# Minibinder design against Pseudomonas RNA 3'-terminal-phosphate cyclase

The target is RNA 3'-terminal-phosphate cyclase (ATP) from Pseudomonas.

Target sequence: MGQDLILIDGTEGGGQVLRTALSLSMITGQAFRMTGIRGKRSRPGLLRQHLTAVRAAAEICGAKVLGAELNSTAIGFRPGAVKAGEYSFAIGTAGSTILVRRFRPIA

Starting minibinder sequence: NKAAAEVVEKFKNSKPILGIYFMSKVKNATTKKEIEKAFKELEKNKDKLFPKISKKELEKQLEKTKIVADFMELIQ

All structures here, and the direction of every change in binding, are computed predictions with no measurement to confirm them.

## 1. M23S

The starting binder is the first working design, against which a mutant is judged. Its M23, in helix 2, rests on target L24 and I27. What happens when it shrinks to serine?

Result: The predicted effect is neutral, and the working design stays. Serine only grazes target L24, while binder E63 and L74 gain contacts with target I106 and F89. The methionine appears dispensable.

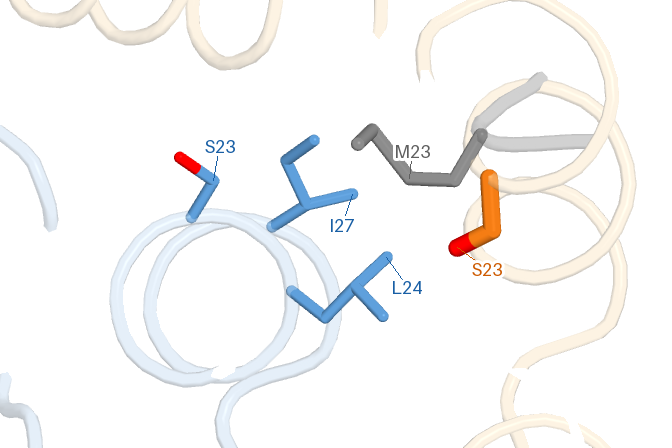
Binder M23S near target S23, L24 and I27, with the old side chain gray, the new one orange and target residues blue. The close-ups each come from a single predicted structure, whose polar contacts are dashed; the text goes by what most predictions agree on, which may be fewer bonds.

## 2. V68E

Binder V68, in helix 4, sits against target S23, M26 and I27. How does glutamate fare there?

Result: The mutant is far inferior by the score, and no reliable bound arrangement emerges. Burying a charge against this largely nonpolar patch probably costs too much, since glutamate must shed its surrounding water.

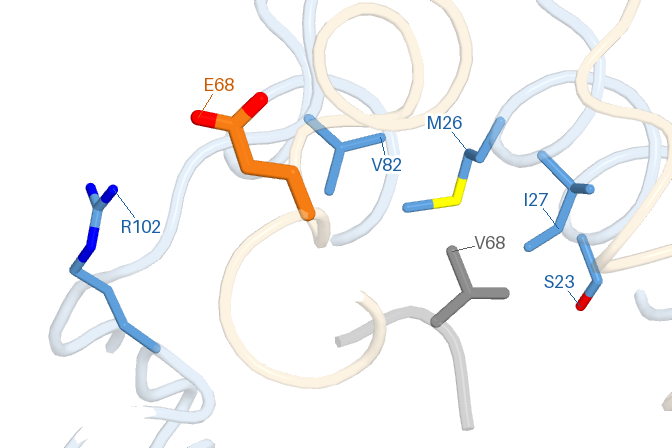
Mutant V68E overlaid on the earlier design's pose, with target S23, M26, I27, V82 and R102.

## 3. K66M

Binder K66, also in helix 4, leans on target F103. What does methionine do in its place?

Result: The predicted effect is positive, and K66M enters the working design. Methionine touches the same F103, while binder N1 loses its hydrogen bond to target Q16. An uncharged chain may suit the aromatic ring better, though the contacts alone do not explain the gain.

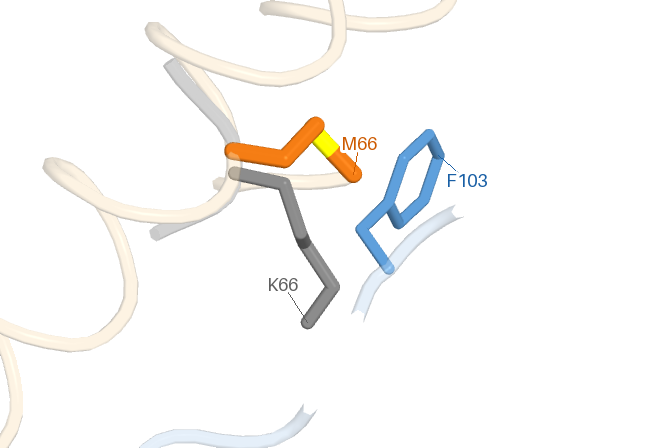
Binder K66M beside target F103.

## 4. A3E

In helix 1, binder A3 touches the target's loop residue E12. What follows from substituting glutamate?

Result: By the score, the mutant is level with the working design and is not kept. E3 reaches target G13 as well as E12, with no evident net benefit or penalty from bringing the acidic residues together.

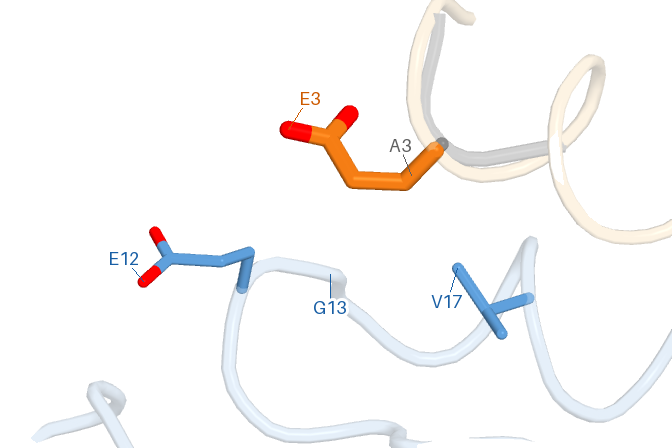
Binder A3E with target E12, G13 and V17.

## 5. F71I

Binder F71, in helix 4, lies among target L22, M26, A53, A56, A57 and I60. How does isoleucine compare?

Result: The mutant is inferior by the score. Isoleucine keeps only I60 from that pocket and meets target F89 and F103 instead. Elsewhere contacts shuffle, and binder F11 loses its backbone hydrogen bond to target Q30. The smaller, branched side chain probably cannot fill the space the ring occupies.

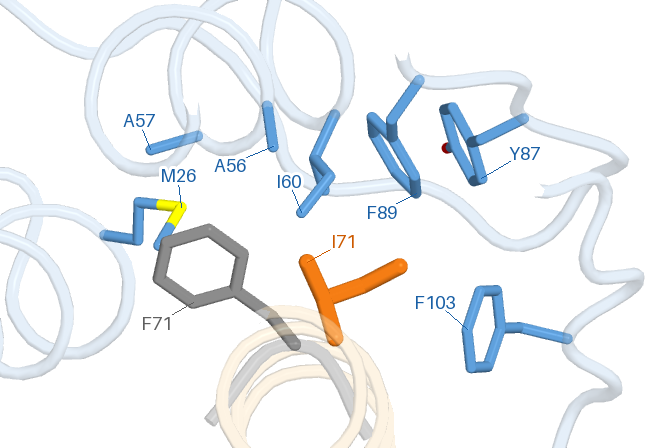
Binder F71I among target M26, A56, A57, I60, Y87, F89 and F103.

## 6. I75N

Near the end of helix 4, binder I75 contacts target R19 and A53. What is the effect of asparagine?

Result: The predicted effect is negative. N75 still touches R19 and hydrogen-bonds to it through the binder backbone, but the A53 contact disappears. The new bond apparently does not make up for losing a nonpolar side chain.

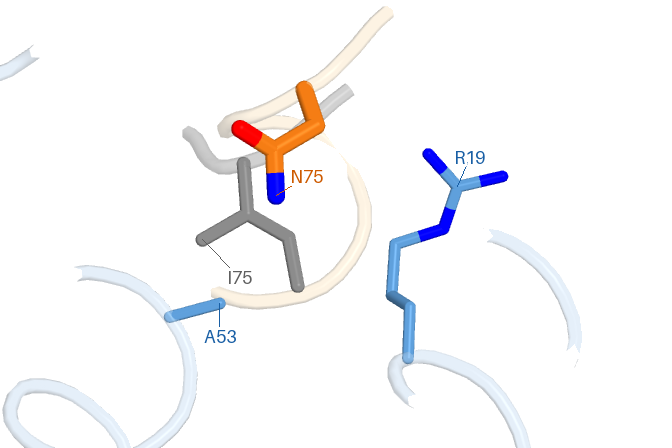
Binder I75N with target R19 and A53.

## 7. Q61V

Binder Q61, in helix 4, just brushes target I27. Does valine change anything?

Result: It does: the mutant is inferior by the score. V61 has no consistent contact with the target. So faint an initial contact explains little, but valine is shorter, lacks glutamine's hydrogen-bonding amide and is less favorable in helices, any of which could matter.

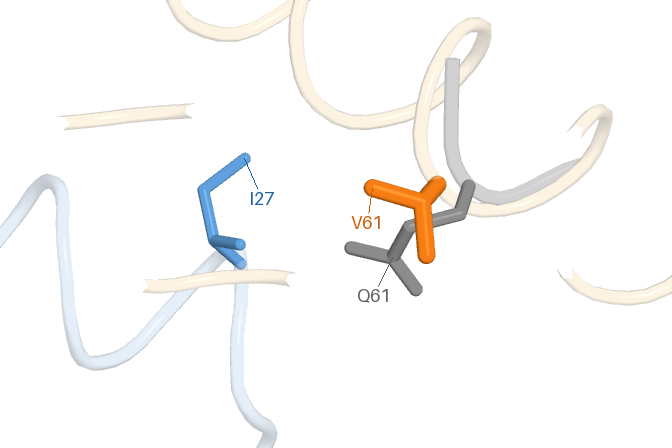
Binder Q61V near target I27.

## 8. A3R

Binder A3 still lies against target E12. How does a positively charged arginine perform there?

Result: The predicted effect is negligible, so alanine remains. R3 forms a salt bridge with E12, and binder N1 regains its hydrogen bond to target Q16. Salt bridges exposed to water often contribute little, which may be the case here.

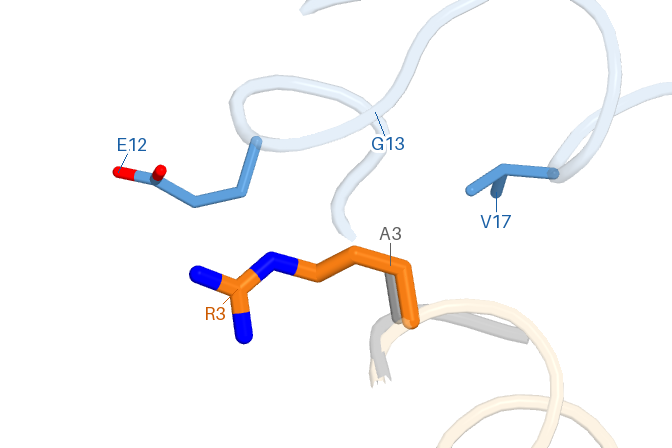
Binder A3R with target E12, G13 and V17.

## 9. L74F

Binder L74, in helix 4, meets target F89, I91 and I98. What comes of enlarging it to phenylalanine?

Result: The mutant is neither superior nor inferior by the score, and leucine stays. The ring keeps F89 and trades I91 and I98 for target L99. This nonpolar surface seems to accommodate extra bulk without rewarding it.

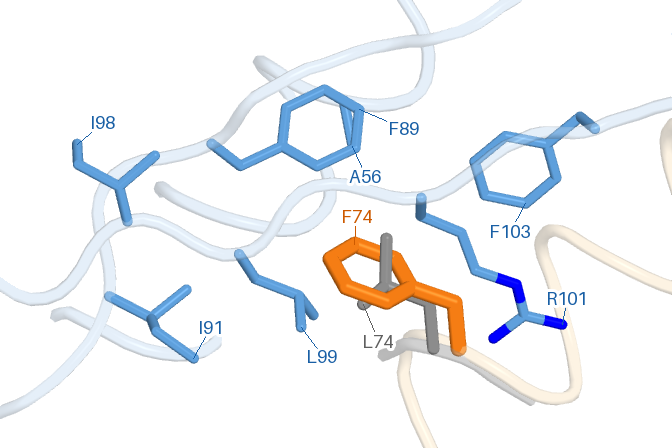
Binder L74F among target A56, F89, I91, I98, L99, R101 and F103.

## 10. F22Y

Binder F22, in helix 2, makes no lasting contact with the target. What does adding a hydroxyl, to give tyrosine, do?

Result: The score is essentially unchanged, and the substitution is not kept. Y22 also stays clear of the target, so the hydroxyl presumably has nothing there to act on.

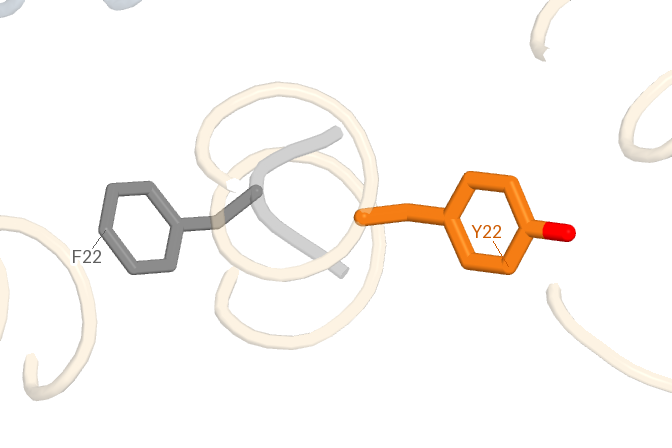
Binder F22Y, with the old binder overlaid on the new pose and no target residue near enough to draw.

## 11. L74S

Binder L74 again starts against target F89, I91 and I98. How does a small, polar serine compare?

Result: The predicted effect is neutral, leaving the working design as it is. Serine retains only I98, and binder F71 and I75 lose touch with target L22 and A53, respectively. With phenylalanine and serine both tolerated, position 74 probably carries little of the interface.

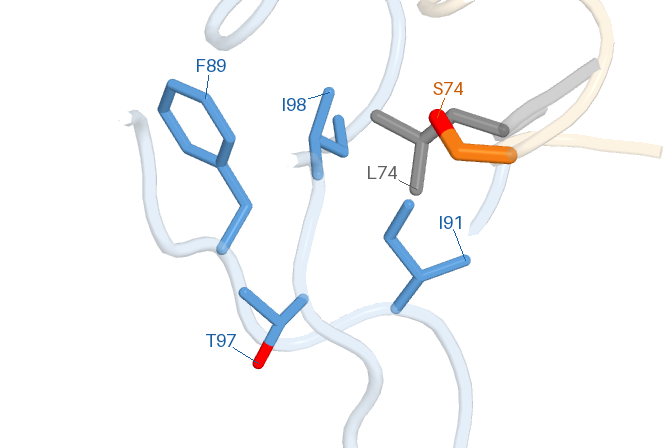
Binder L74S with target F89, I91, T97 and I98.

## 12. P16N

Binder P16, in the loop between helices 1 and 2, has no regular partner on the target. What happens with asparagine?

Result: The mutant is superior by the score, and P16N joins K66M in the working design. N16 touches target T28 and hydrogen-bonds to its backbone, although binder F11 and K64 lose their hydrogen bonds to target Q30 and I27. Unlike proline, asparagine can donate hydrogen bonds, and it may anchor this loop at the end of the target's helix.

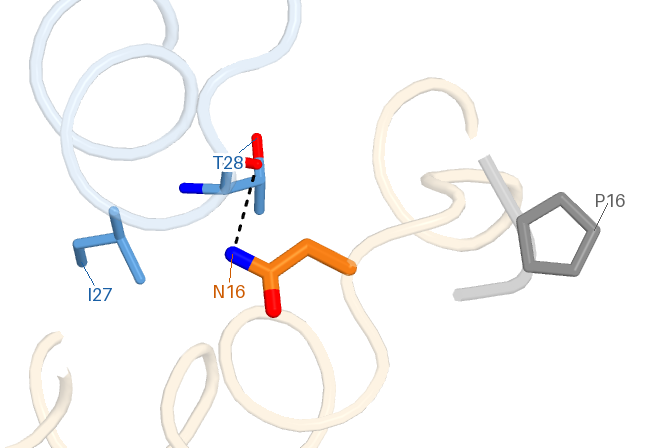
Binder P16N near target I27 and T28, with the old binder overlaid on the new pose.

## 13. Q61E

In the current working design, binder Q61 hydrogen-bonds to the backbone of target I27. How does the similarly shaped glutamate fare?

Result: The predicted effect is negative. E61 only skims I27, and binder N16 loses its bond to target T28, while binder S14 and K64 gain hydrogen bonds. Neither glutamate nor valine has a side chain that can donate to a backbone carbonyl, which may be why both fall short of glutamine.

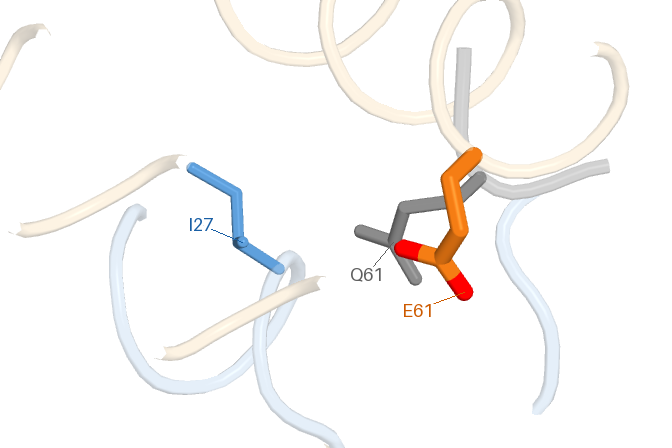
Binder Q61E beside target I27.

## 14. N16F

Binder N16 touches target T28 and hydrogen-bonds to its backbone. What if it becomes phenylalanine?

Result: By the score, this mutant is far inferior. The ring still touches T28, but the hydrogen bond is gone, as is the one from binder Q61 to target I27; binder K64 bonds to I27 instead. The site seems to favor a compact polar group over nonpolar bulk.

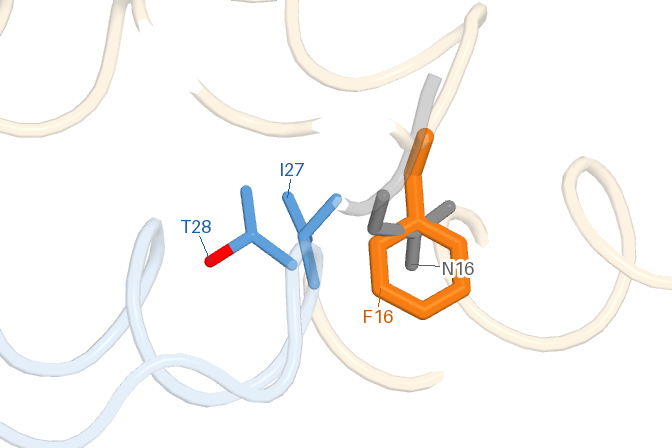
Binder N16F with target I27 and T28.

## 15. F71E

Binder F71 now nestles against target L22, M26, A56, A57 and I60. What does glutamate do in this pocket?

Result: The predicted effect is strongly negative, and the binder cannot be placed on the target with confidence. Like isoleucine, glutamate probably underfills the pocket, and it also brings a charge into nonpolar surroundings.

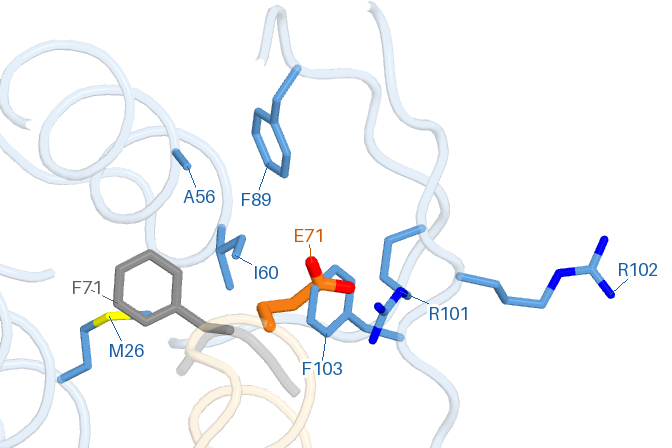
Mutant F71E overlaid on the earlier design's pose, with target M26, A56, I60, F89, R101, R102 and F103.

## 16. K10P

Binder K10, in helix 1, lies along target strand residues I6, L7 and I8 and hydrogen-bonds to the L7 backbone. What is the outcome with proline?

Result: The mutant is comparable by the score and is not adopted. P10 touches only I6. Although proline often disrupts helices, no cost shows here, and the lysine's hydrogen bond appears expendable.

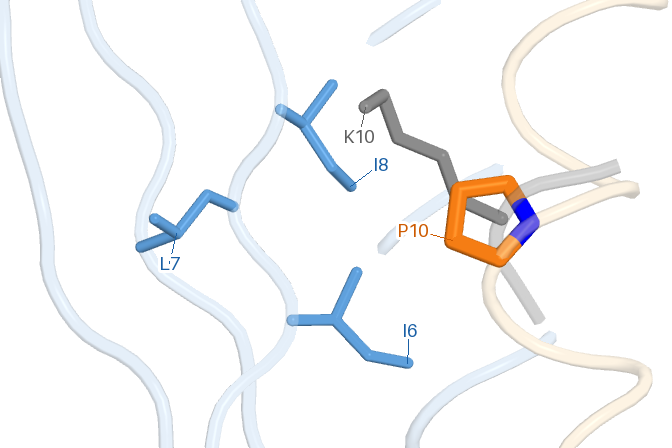
Binder K10P with target I6, L7 and I8.

## 17. I75V

Binder I75 rests against target R19 and A53. What happens when it is trimmed to valine?

Result: The predicted effect is neutral, and isoleucine stays. Valine keeps both contacts, and binder E63 gains a salt bridge with target R102. Set beside I75N, this suggests that nonpolar character matters more here than exact length.

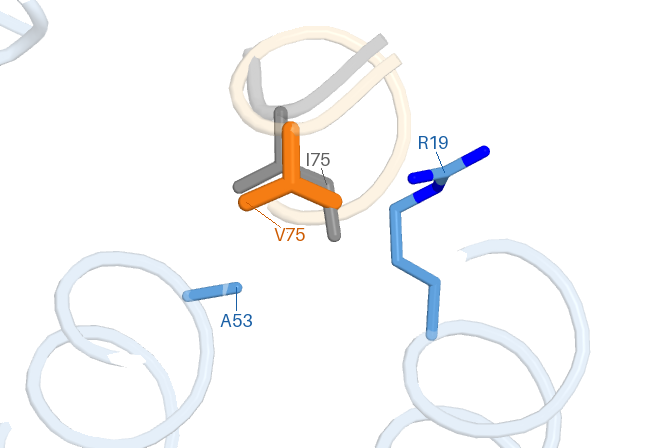
Binder I75V with target R19 and A53.

## 18. A3E

Binder A3 touches target E12, as in mutant 4, but the working design now includes P16N. How does glutamate fare in this background?

Result: The mutant is far superior by the score, and A3E is carried forward. E3 again contacts target E12 and G13. Binder F11 recovers its backbone hydrogen bond to target Q30, and binder N16 moves its hydrogen bond from the T28 backbone to that of target I27, where binder Q61 loses its own.

The contacts of E3 match those in the earlier, neutral attempt, so they do not explain the gain. Since only P16N separates the two backgrounds, the substitutions may cooperate in seating helix 1 and the following loop.

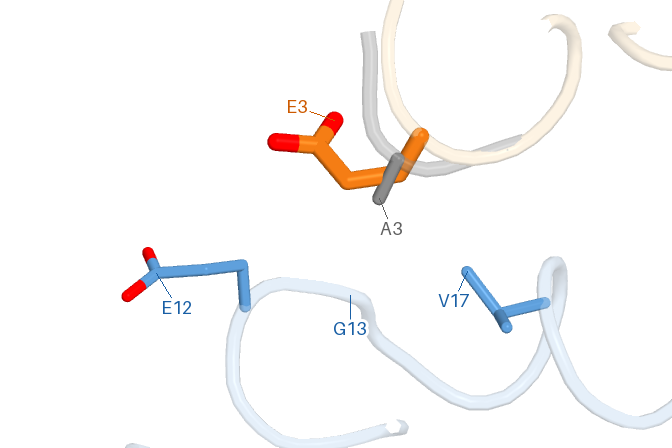
Binder A3E beside target E12, G13 and V17.

## 19. F11A

Binder F11, in helix 1, sits among target I6, I8, A21, L24, S25, Q30 and F32, with a backbone hydrogen bond to Q30. What results from substituting alanine?

Result: The predicted effect is strongly negative, so phenylalanine stays. Alanine makes only glancing contact with I6 and L24, the binder shifts on the target, and binder N16 loses its hold on target I27. The ring probably anchors helix 1 by filling the space between the target's helix and strands.

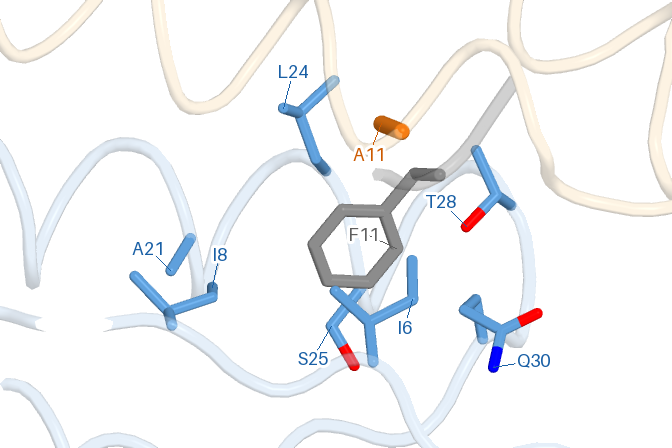
Binder F11A among target I6, I8, A21, L24, S25, T28 and Q30.

## What the predictions favor for this target

The best design overall carries A3E+P16N+K66M. It is far superior to the starting binder by the score, and its interface is predicted with confidence.

Final sequence: NKEAAEVVEKFKNSKNILGIYFMSKVKNATTKKEIEKAFKELEKNKDKLFPKISKKELEKQLEKTMIVADFMELIQ

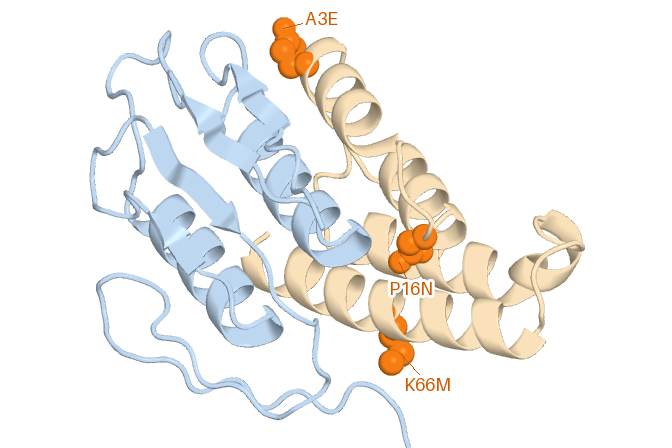
The whole final complex, with the target pale blue, the binder pale orange and side chains that differ from the start shown as orange spheres.

The predictions favor a nonpolar core: large aromatic side chains at binder 11, near target I8, A21 and F32, and at binder 71, near target M26, A56 and I60. They also favor valine at binder 68, against target M26 and I27, and isoleucine or valine at binder 75, against target R19 and A53.

Around that core, they favor asparagine at binder 16, which can hydrogen-bond to the target backbone at I27 or T28, and glutamine at 61. Methionine is preferred to lysine at 66, near target F103 and R104. Glutamate at 3 shows its predicted benefit only alongside N16. Binder positions 10, 22, 23 and 74 tolerate the substitutions tried.

The changes to avoid, on these predictions, are an acidic side chain at binder 68 or 71, a smaller one at 11 or 71, a bulky ring at 16, asparagine at 75, and valine or glutamate at 61.